Side-chain changes in a minibinder against a halobacterial 4VR protein

A phenylalanine, set directly after a proline in a helix, is the most distinctive residue of the site examined here. The target is a 4-vinyl reductase (4VR) domain-containing protein from Halobacteria, and the binder is a helical miniprotein of 79 residues. All structures are computed, and each gain or loss in binding is a model's estimate for that interface, not a measurement.

Target sequence: MSKLNPYEEGVEAKGAAVLSFINGVPAPFRDKARTVLASHGIEDIEPDSWYSQQSYLNAFEHVVEEMGDATLQEIAKSTPENAEWPPDVETPAEALDSIDDAYHMNHRGGDIGYYEVEEHDDRTVIMECKTPYPCDYDKALVKRTAELFSDEVIQLTEVGDQCRADGGEQCRYEVTW

Starting binder: DFENFLEIFALYKKAIEEEPTEDFYEEVSEDMSEYKEEFLEELEKEGESDEILEKTVAVYEKYLEKMKAIIELYQELNQ

Backbone model:
């Protein structure tokens, strides 16, 4: 996994997001994940408190290096599974449209990129993702978000030019159901 | 996918190898059971064959057996 760097110095992540990260780690390893977070300066995590995004990205990277890509995907799924969804969000497209606002609510202090819906029709959404988080995290987050609002199988395919992990500026995903 | 399922189950086994106690086994096996059920639900939603569902359950049972054997060996060696 590539080195994770914030887009802007001084950005902070909300404690609720850090707790969601911990809750996505397999239960027997959650105490180890907390220890890794502490080794990067994130301790006594409260949902409404704020923590350095650089510290969080360092810890994020460390946990994934130790526990592997399957754990990364479980961490990514935890975010939408544990989110409080507004009752008027009923479809995959509506849920995907709401990711960017939730993302910005859980960060402050500068540029954090985005999760934008660029176009959609009845059964298709095109997402553009530009964040300091791993591409595989964003991919799993987007797919799981759509899955929670569909009885049908969600398919996610990378489209367009190279994704961020491959040297591109952003990633583009076609989500279909 | 099945590769991720195996990777996660390897982590559960590793947890027991690092703390081979009955109390921890009960905790870990509860989490494993929940993970397996969620994975089976995804496979069923995707229309996977009964063969794949049966293989998933068989792998789950095999890992529980391996983990219990580790605990029994540890207890024997500490008598």
């Amino acid at each position: 996994m590539s080195k994770l760097n914030p887009y802007e110095e001084g950005v902070e992540a909300k404690g609720a997001a850090v707790l969601s990260f911990i809750n996505g780690v397999p239960a027997p390893f959650r105490d180890k994940a907390r220890t890794v977070l502490a080794s990067h300066g994130i301790e006594d995590i409260e949902p409404d408190s704020w923590y350095s995004q650089q510290s969080y990205l360092n810890a994020f990277e460390h946990v994934v290096e130790e526990m592997g890509d399957a754990t990364l995907q479980e961490i990514a799924k935890s975010t939408p599974e544990n989110a409080e969804w507004p009752p008027d969000v009923e479809t995959p497209a509506e849920a995907l449209d709401s990711i960017d606002d939730a993302y910005h609510m859980n960060h402050r202090g500068g540029d954090i990129g985005y999760y934008e819906v660029e176009e959609h029709d009845d059964r298709t959404v095109i997402m553009e993702c530009k964040t300091p988080y791993p591409c595989d995290y964003d991919k799993a987050l987007v797919k799981r978000t759509a899955e929670l609002f569909s009885d049908e199988v969600i398919q996610l395919t990378e489209v367009g030019d190279q994704c961020r992990a491959d040297g591109g500026e952003q990633c583009r995903y076609e989500v279909t159901w | 996918d099945f590769e991720n399922f195996l990777e996660i189950f390897a982590l559960y086994k590793k947890a027991i190898e690092e703390e081979p106690t009955e109390d921890f086994y009960e905790e870990v096996s509860e989490d494993m059971s929940e993970y397996k059920e969620e994975f089976l639900e995804e496979l069923e939603k995707e229309g996977e064959s009964d063969e794949i569902l049966e293989k998933t359950v068989a792998v789950y049972e095999k890992y529980l057996e391996k983990m219990k054997a580790i605990i029994e060996l540890y207890q024997e060696l500490n008598q």

At the start, binder helix 1 lies against target P28, F29 and A70, while helix 2 runs from target P28 past E74 and K77 to the loop at D151 and V153. Each design changes the template, meaning the best binder so far.

Design 1. L11->M with D31->E gives a predicted loss, and the starting binder remains the template. In helix 1, methionine rests on target F29 as leucine does. In helix 2, the longer glutamate reaches target A27, which aspartate only grazes. Binder N4 loses its hydrogen bond to target Q73, but the contacts offer no clear cause for the result.

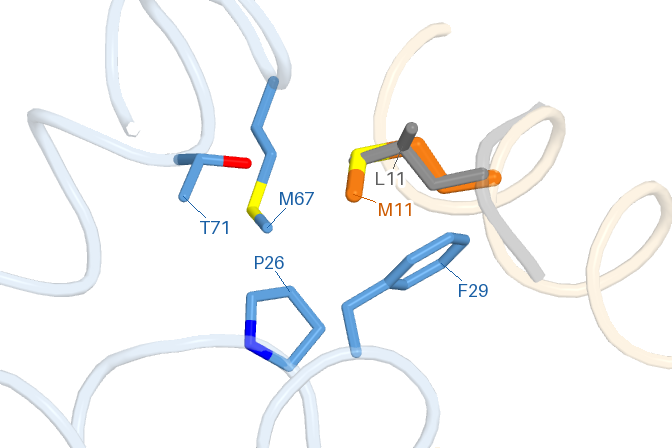
L11->M beside target F29 and M67, with the old side chain in gray, the new one in orange and target residues in blue. These views use one predicted model apiece and draw its polar contacts as dashes; only those that persist from model to model count as bonds in the text.

Design 2. With I8->M and D31->S, computed binding goes up, and both changes enter the template. M8 in helix 1 keeps isoleucine's contact with target A70 and also reaches P26. The small, uncharged S31 settles against target P28, as does binder E27. Better coverage of these nonpolar rings may outweigh the loss of N4's hydrogen bond and the approach of binder E38 and E42 to the similarly charged target E74 and E147.

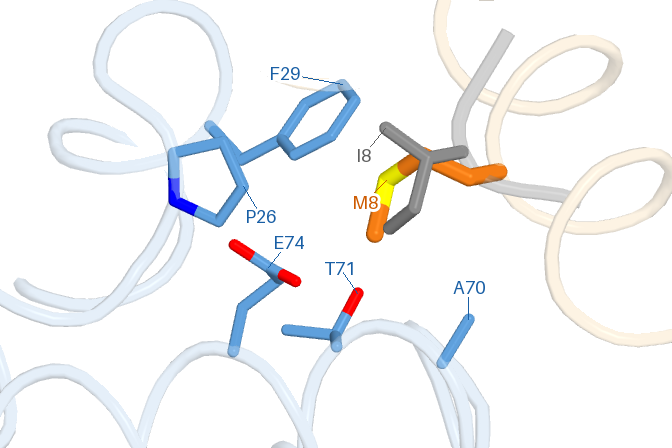
I8->M near target P26, F29 and A70.

Design 3. A15->G with I71->H is predicted to be strongly deleterious, and the template stands. In the template, A15 of helix 1 just brushes target F29, and I71 of helix 3 has no stable target contact. The variant cannot be placed reliably on the target, so its contacts are unknown. A polar histidine replacing isoleucine might disturb the binder's own packing.

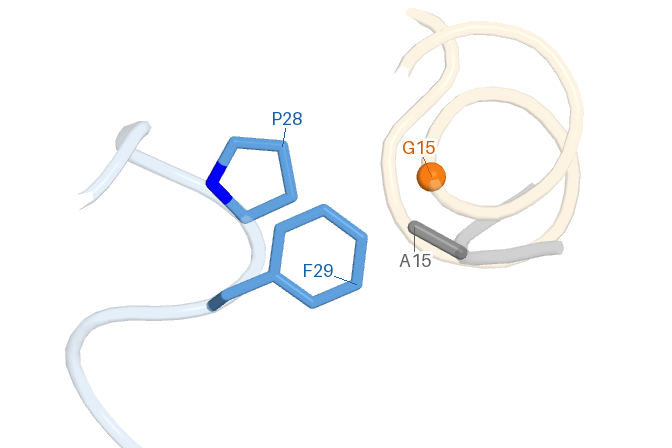
A15->G with target P28 and F29.

Design 4. F24->Q, V28->T and E38->D are together predicted to be neutral and are not kept. All lie in helix 2. Threonine preserves valine's contact with target P28, whereas Q24 largely gives up that proline and binder S31 loses it. The shorter D38 withdraws from target E74, and binder Y12 trades target F29 for P26. Reduced repulsion may offset the poorer packing.

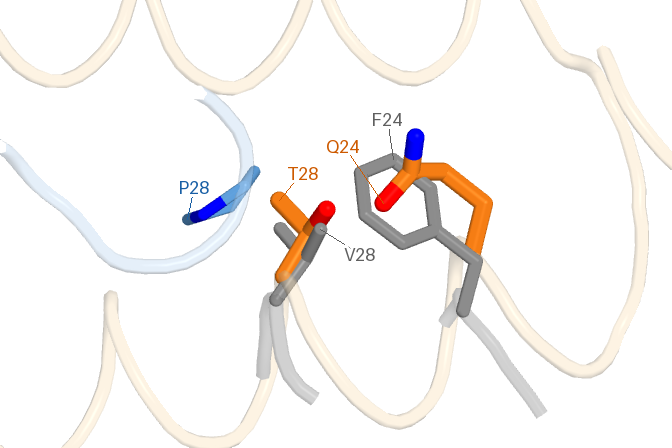
V28->T and F24->Q around target P28.

Design 5. Computed binding goes down with N4->Q and E38->Y, so neither is retained. Tyrosine replaces a like-charge approach to target E74 with packing against K77, which looks favorable. In helix 1, however, Q4 only skims target A70, where asparagine sits closely, and binder E7 loses its hydrogen bond to that residue's backbone. This loosening may cost more than the tyrosine adds.

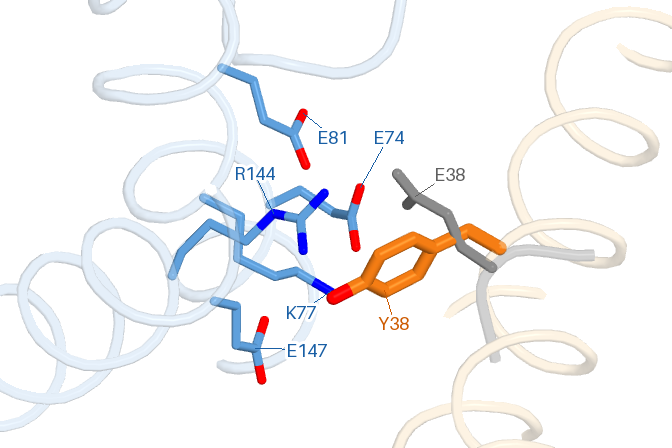
E38->Y among target E74, K77 and E147.

Design 6. Pairing L11->V with K45->Y brings a predicted loss and leaves the template unchanged. In helix 2, Y45 lies against target E152 and V153 and hydrogen-bonds to their backbone, where lysine makes only a glancing contact. The shorter V11 keeps target F29 but loses M67, and binder M8 leaves target P26. The added loop contacts apparently do not make up for the altered packing of helix 1.

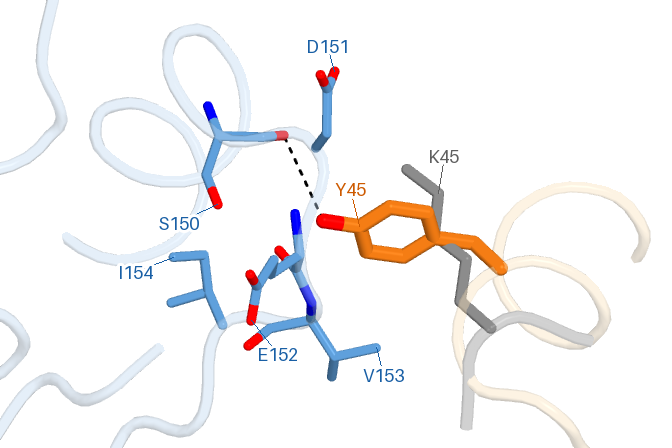
K45->Y beside target D151, E152 and V153.

Design 7. E7->Q, A15->G and E76->A produce a predicted gain, and all pass into the template. Q7 in helix 1 keeps the backbone hydrogen bond to target A70, adds one to the D69 backbone and contacts G68. A neutral amide, able to donate hydrogen bonds, plausibly suits this acidic stretch better than glutamate. G15, like alanine, hardly meets target F29, and position 76 in helix 3 stays off the interface. Binder Y12 gains target P26. Since glycine is tolerated here, I71->H becomes the likelier cause of the loss in design 3.

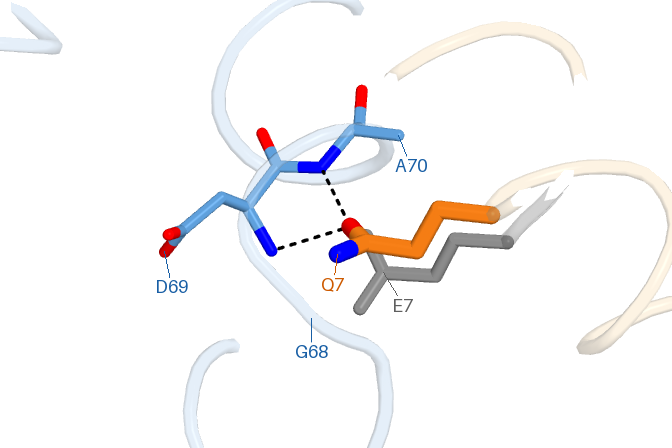
E7->Q next to target G68, D69 and A70.

Design 8. The combination of F9->M and K45->H is predicted to be beneficial and becomes the template. Histidine stays against target V153, as lysine does in the preceding template, while the backbone hydrogen bond shifts from target E152 to D151. Position 9 in helix 1 makes no lasting target contact with either side chain. Binder N4 regains its bond to target Q73 and binder F24 reaches target F29, although Q7 loses target D69 and M8 loses target P26. Histidine is the more direct explanation, but an indirect effect of M9 remains possible.

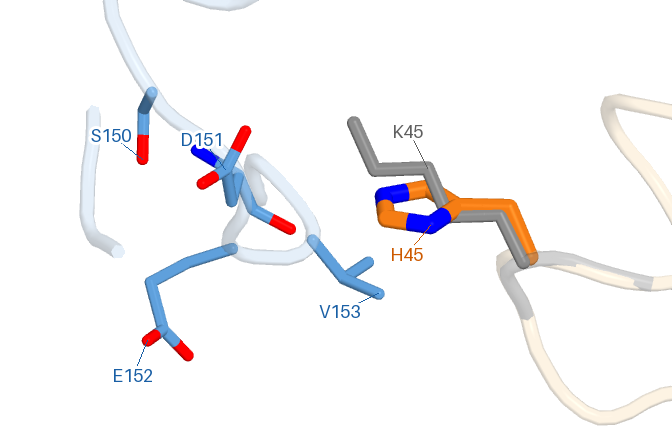
K45->H with target S150 through V153.

Design 9. A large predicted loss follows L11->V, G15->A and E18->K, all in helix 1, and the template is retained. Valine again loses target M67, while alanine comes against F29 and binder F24 leaves that ring. Binder E18 forms a salt bridge with target K32 in the template; lysine removes it and scarcely reaches target E66. The charge reversal probably adds to any cost of the changes beside the phenylalanine.

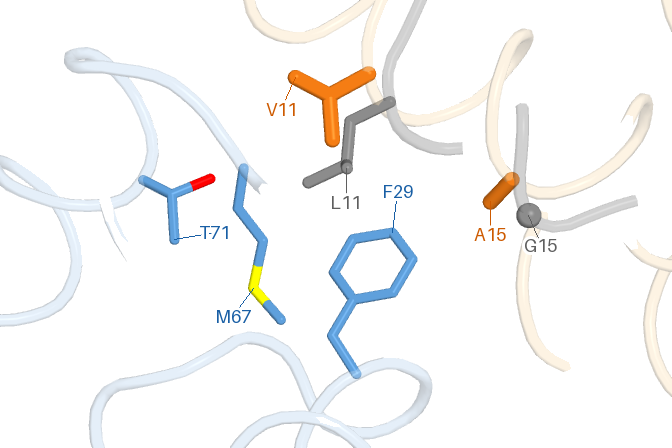
L11->V and G15->A near target F29, M67 and T71.

Design 10. With L11->V, Y12->M and E27->K, computed binding goes down, and the changes are dropped. V11 here keeps both target F29 and M67, its neighbor M12 keeps target P26 and F29, and K27 in helix 2 stays on target P28. These contacts do not explain the loss. Every design carrying V11 fares worse, though valine is never tested alone.

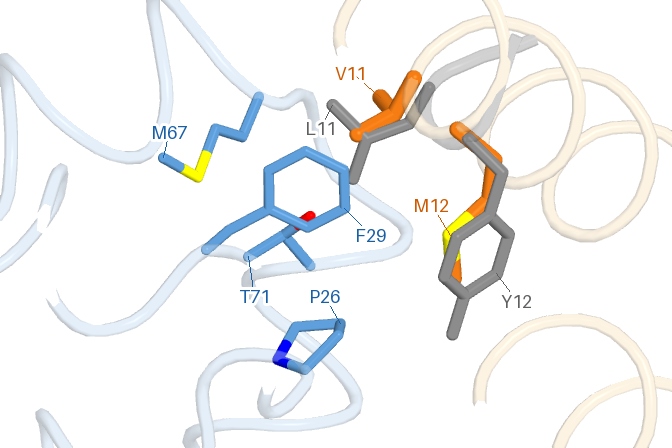
L11->V and Y12->M beside target P26, F29 and M67.

Design 11. Y12->L, G15->E and F24->L are predicted to be strongly deleterious, so the template holds. L12 keeps target F29 but shifts from P26 to P28. E15 meets target F29 and forms a salt bridge with K32. L24 loses the phenylalanine's contacts with target P28 and F29, and binder N4 loses its hydrogen bond. The new ion pair seems a poor exchange for aromatic packing, and glutamate may also crowd the space beside target F29.

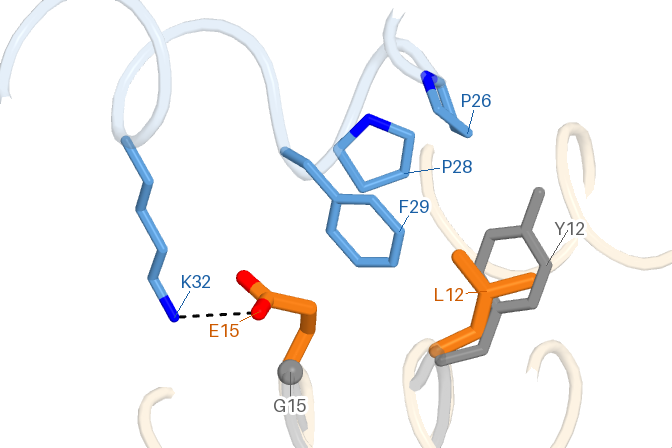
Y12->L and G15->E with target P26, P28, F29 and K32.

Design 12. N4->D, I16->A and H45->K yield a predicted loss and are not adopted. Aspartate preserves asparagine's contacts with target A70 and Q73, but adds negative charge to an acidic region. Position 16 in helix 1 has no stable target contact before or after. Lysine gives up histidine's hydrogen bond to the target D151 backbone and its packing on V153. This agrees with design 8 in favoring histidine, without isolating its effect.

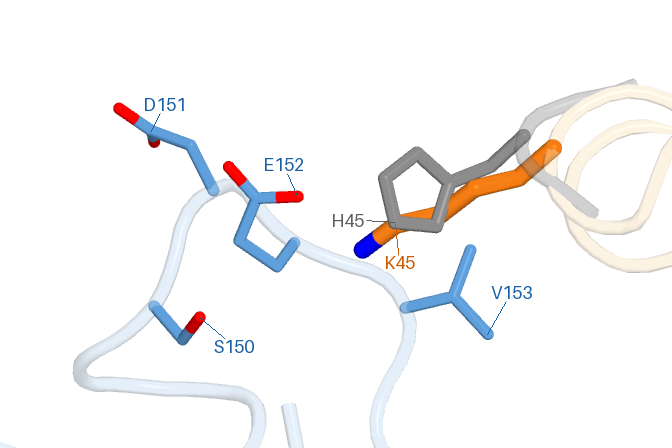
H45->K alongside target S150 through V153.

Design 13. Computed binding goes down sharply with L11->R, E18->F and F24->R, and the template is unchanged. R11 still lies against target F29 and M67 and adds a hydrogen bond to the E66 backbone. R24 bonds to the backbone of target P28 but loses F29, and F18 cannot replace the salt bridge to target K32. The missing ion pair and the cost of placing charges on a nonpolar patch are both plausible causes.

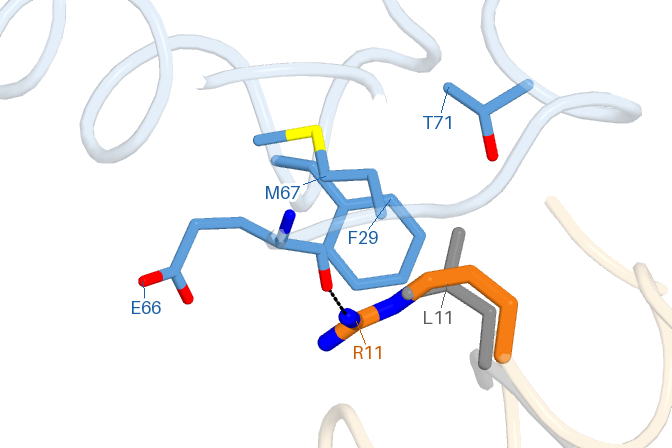
L11->R among target F29, E66 and M67.

Design 14. G15->V with Y35->K gives a large predicted loss, and neither is carried forward. In helix 2, lysine keeps tyrosine's contact with target E74 and adds a salt bridge to it. Valine presses on target F29, while binder F24 loses that ring and binder Y12 loses target P26. Bulk at position 15 may displace these aromatic neighbors, as design 9 also suggests, though removing the tyrosine ring could contribute.

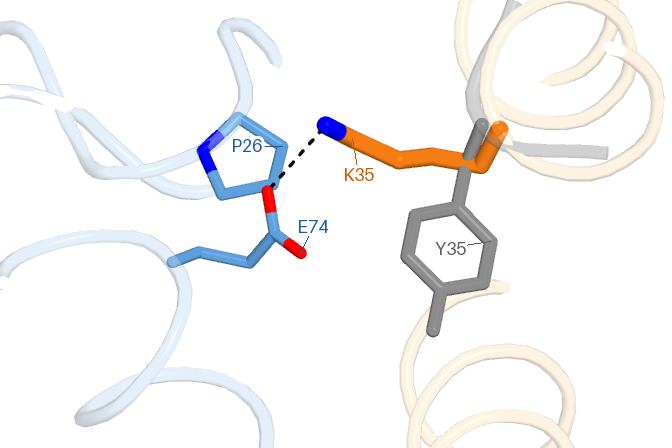
Y35->K with target P26 and E74.

Design 15. N4->H, E18->W and V28->I are predicted to be strongly deleterious, leaving the template in place. The original residues hydrogen-bond to target Q73, pair with target K32 and rest on target P28, respectively. No dependable model of the new complex emerges. Tryptophan cannot form the salt bridge, but all three side chains are larger than before, and the loss cannot be assigned to any one.

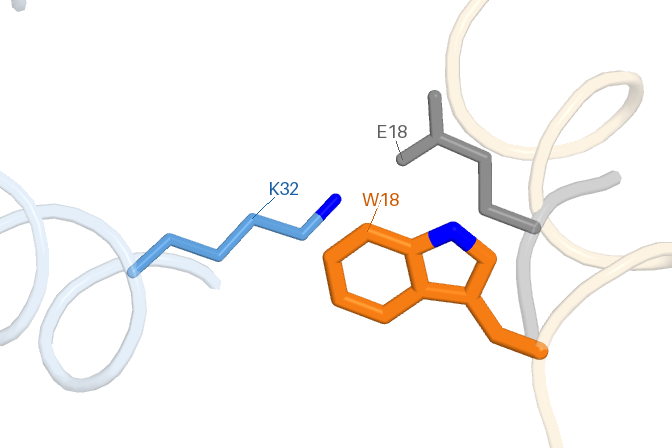
E18->W near target K32, with the variant laid onto the template's pose.

The best binder overall is design 8, whose predicted binding is far better than that of the start and whose interface is modelled with confidence. It carries E7->Q, I8->M, F9->M, A15->G, D31->S, K45->H and E76->A.

Final binder: DFENFLQMMALYKKGIEEEPTEDFYEEVSESMSEYKEEFLEELEHEGESDEILEKTVAVYEKYLEKMKAIIELYQALNQ

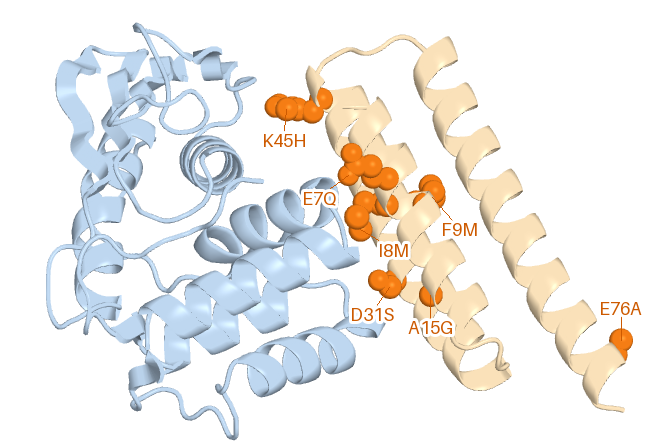
The final complex, with the target in pale blue, the binder in pale orange and side chains that differ from the start as orange spheres.

The predictions favor a binder that covers target P26, P28 and F29 with mostly nonpolar side chains: leucine at 11, which also reaches target M67, and aromatic rings at 12 and 24, supported by V28 and a small serine at 31. Around target A70 they favor methionine at 8 and neutral amides at 4 and 7, which hydrogen-bond to target Q73 and the A70 backbone. Glutamate at 18 pairs with target K32, tyrosine at 35 rests on target E74, and histidine at 45 engages the target loop at D151 and V153. Because the changes come in groups, each preference is an inference.

The same predictions argue against anything larger than glycine at binder position 15 in the final setting, replacing L11, removing the aromatic rings or giving up the acid at 18. Binder E38 and E42 remain near target acids, so some like-charge proximity appears tolerable. A new hydrogen bond or salt bridge does not rescue the designs that also disturb the packing around target F29.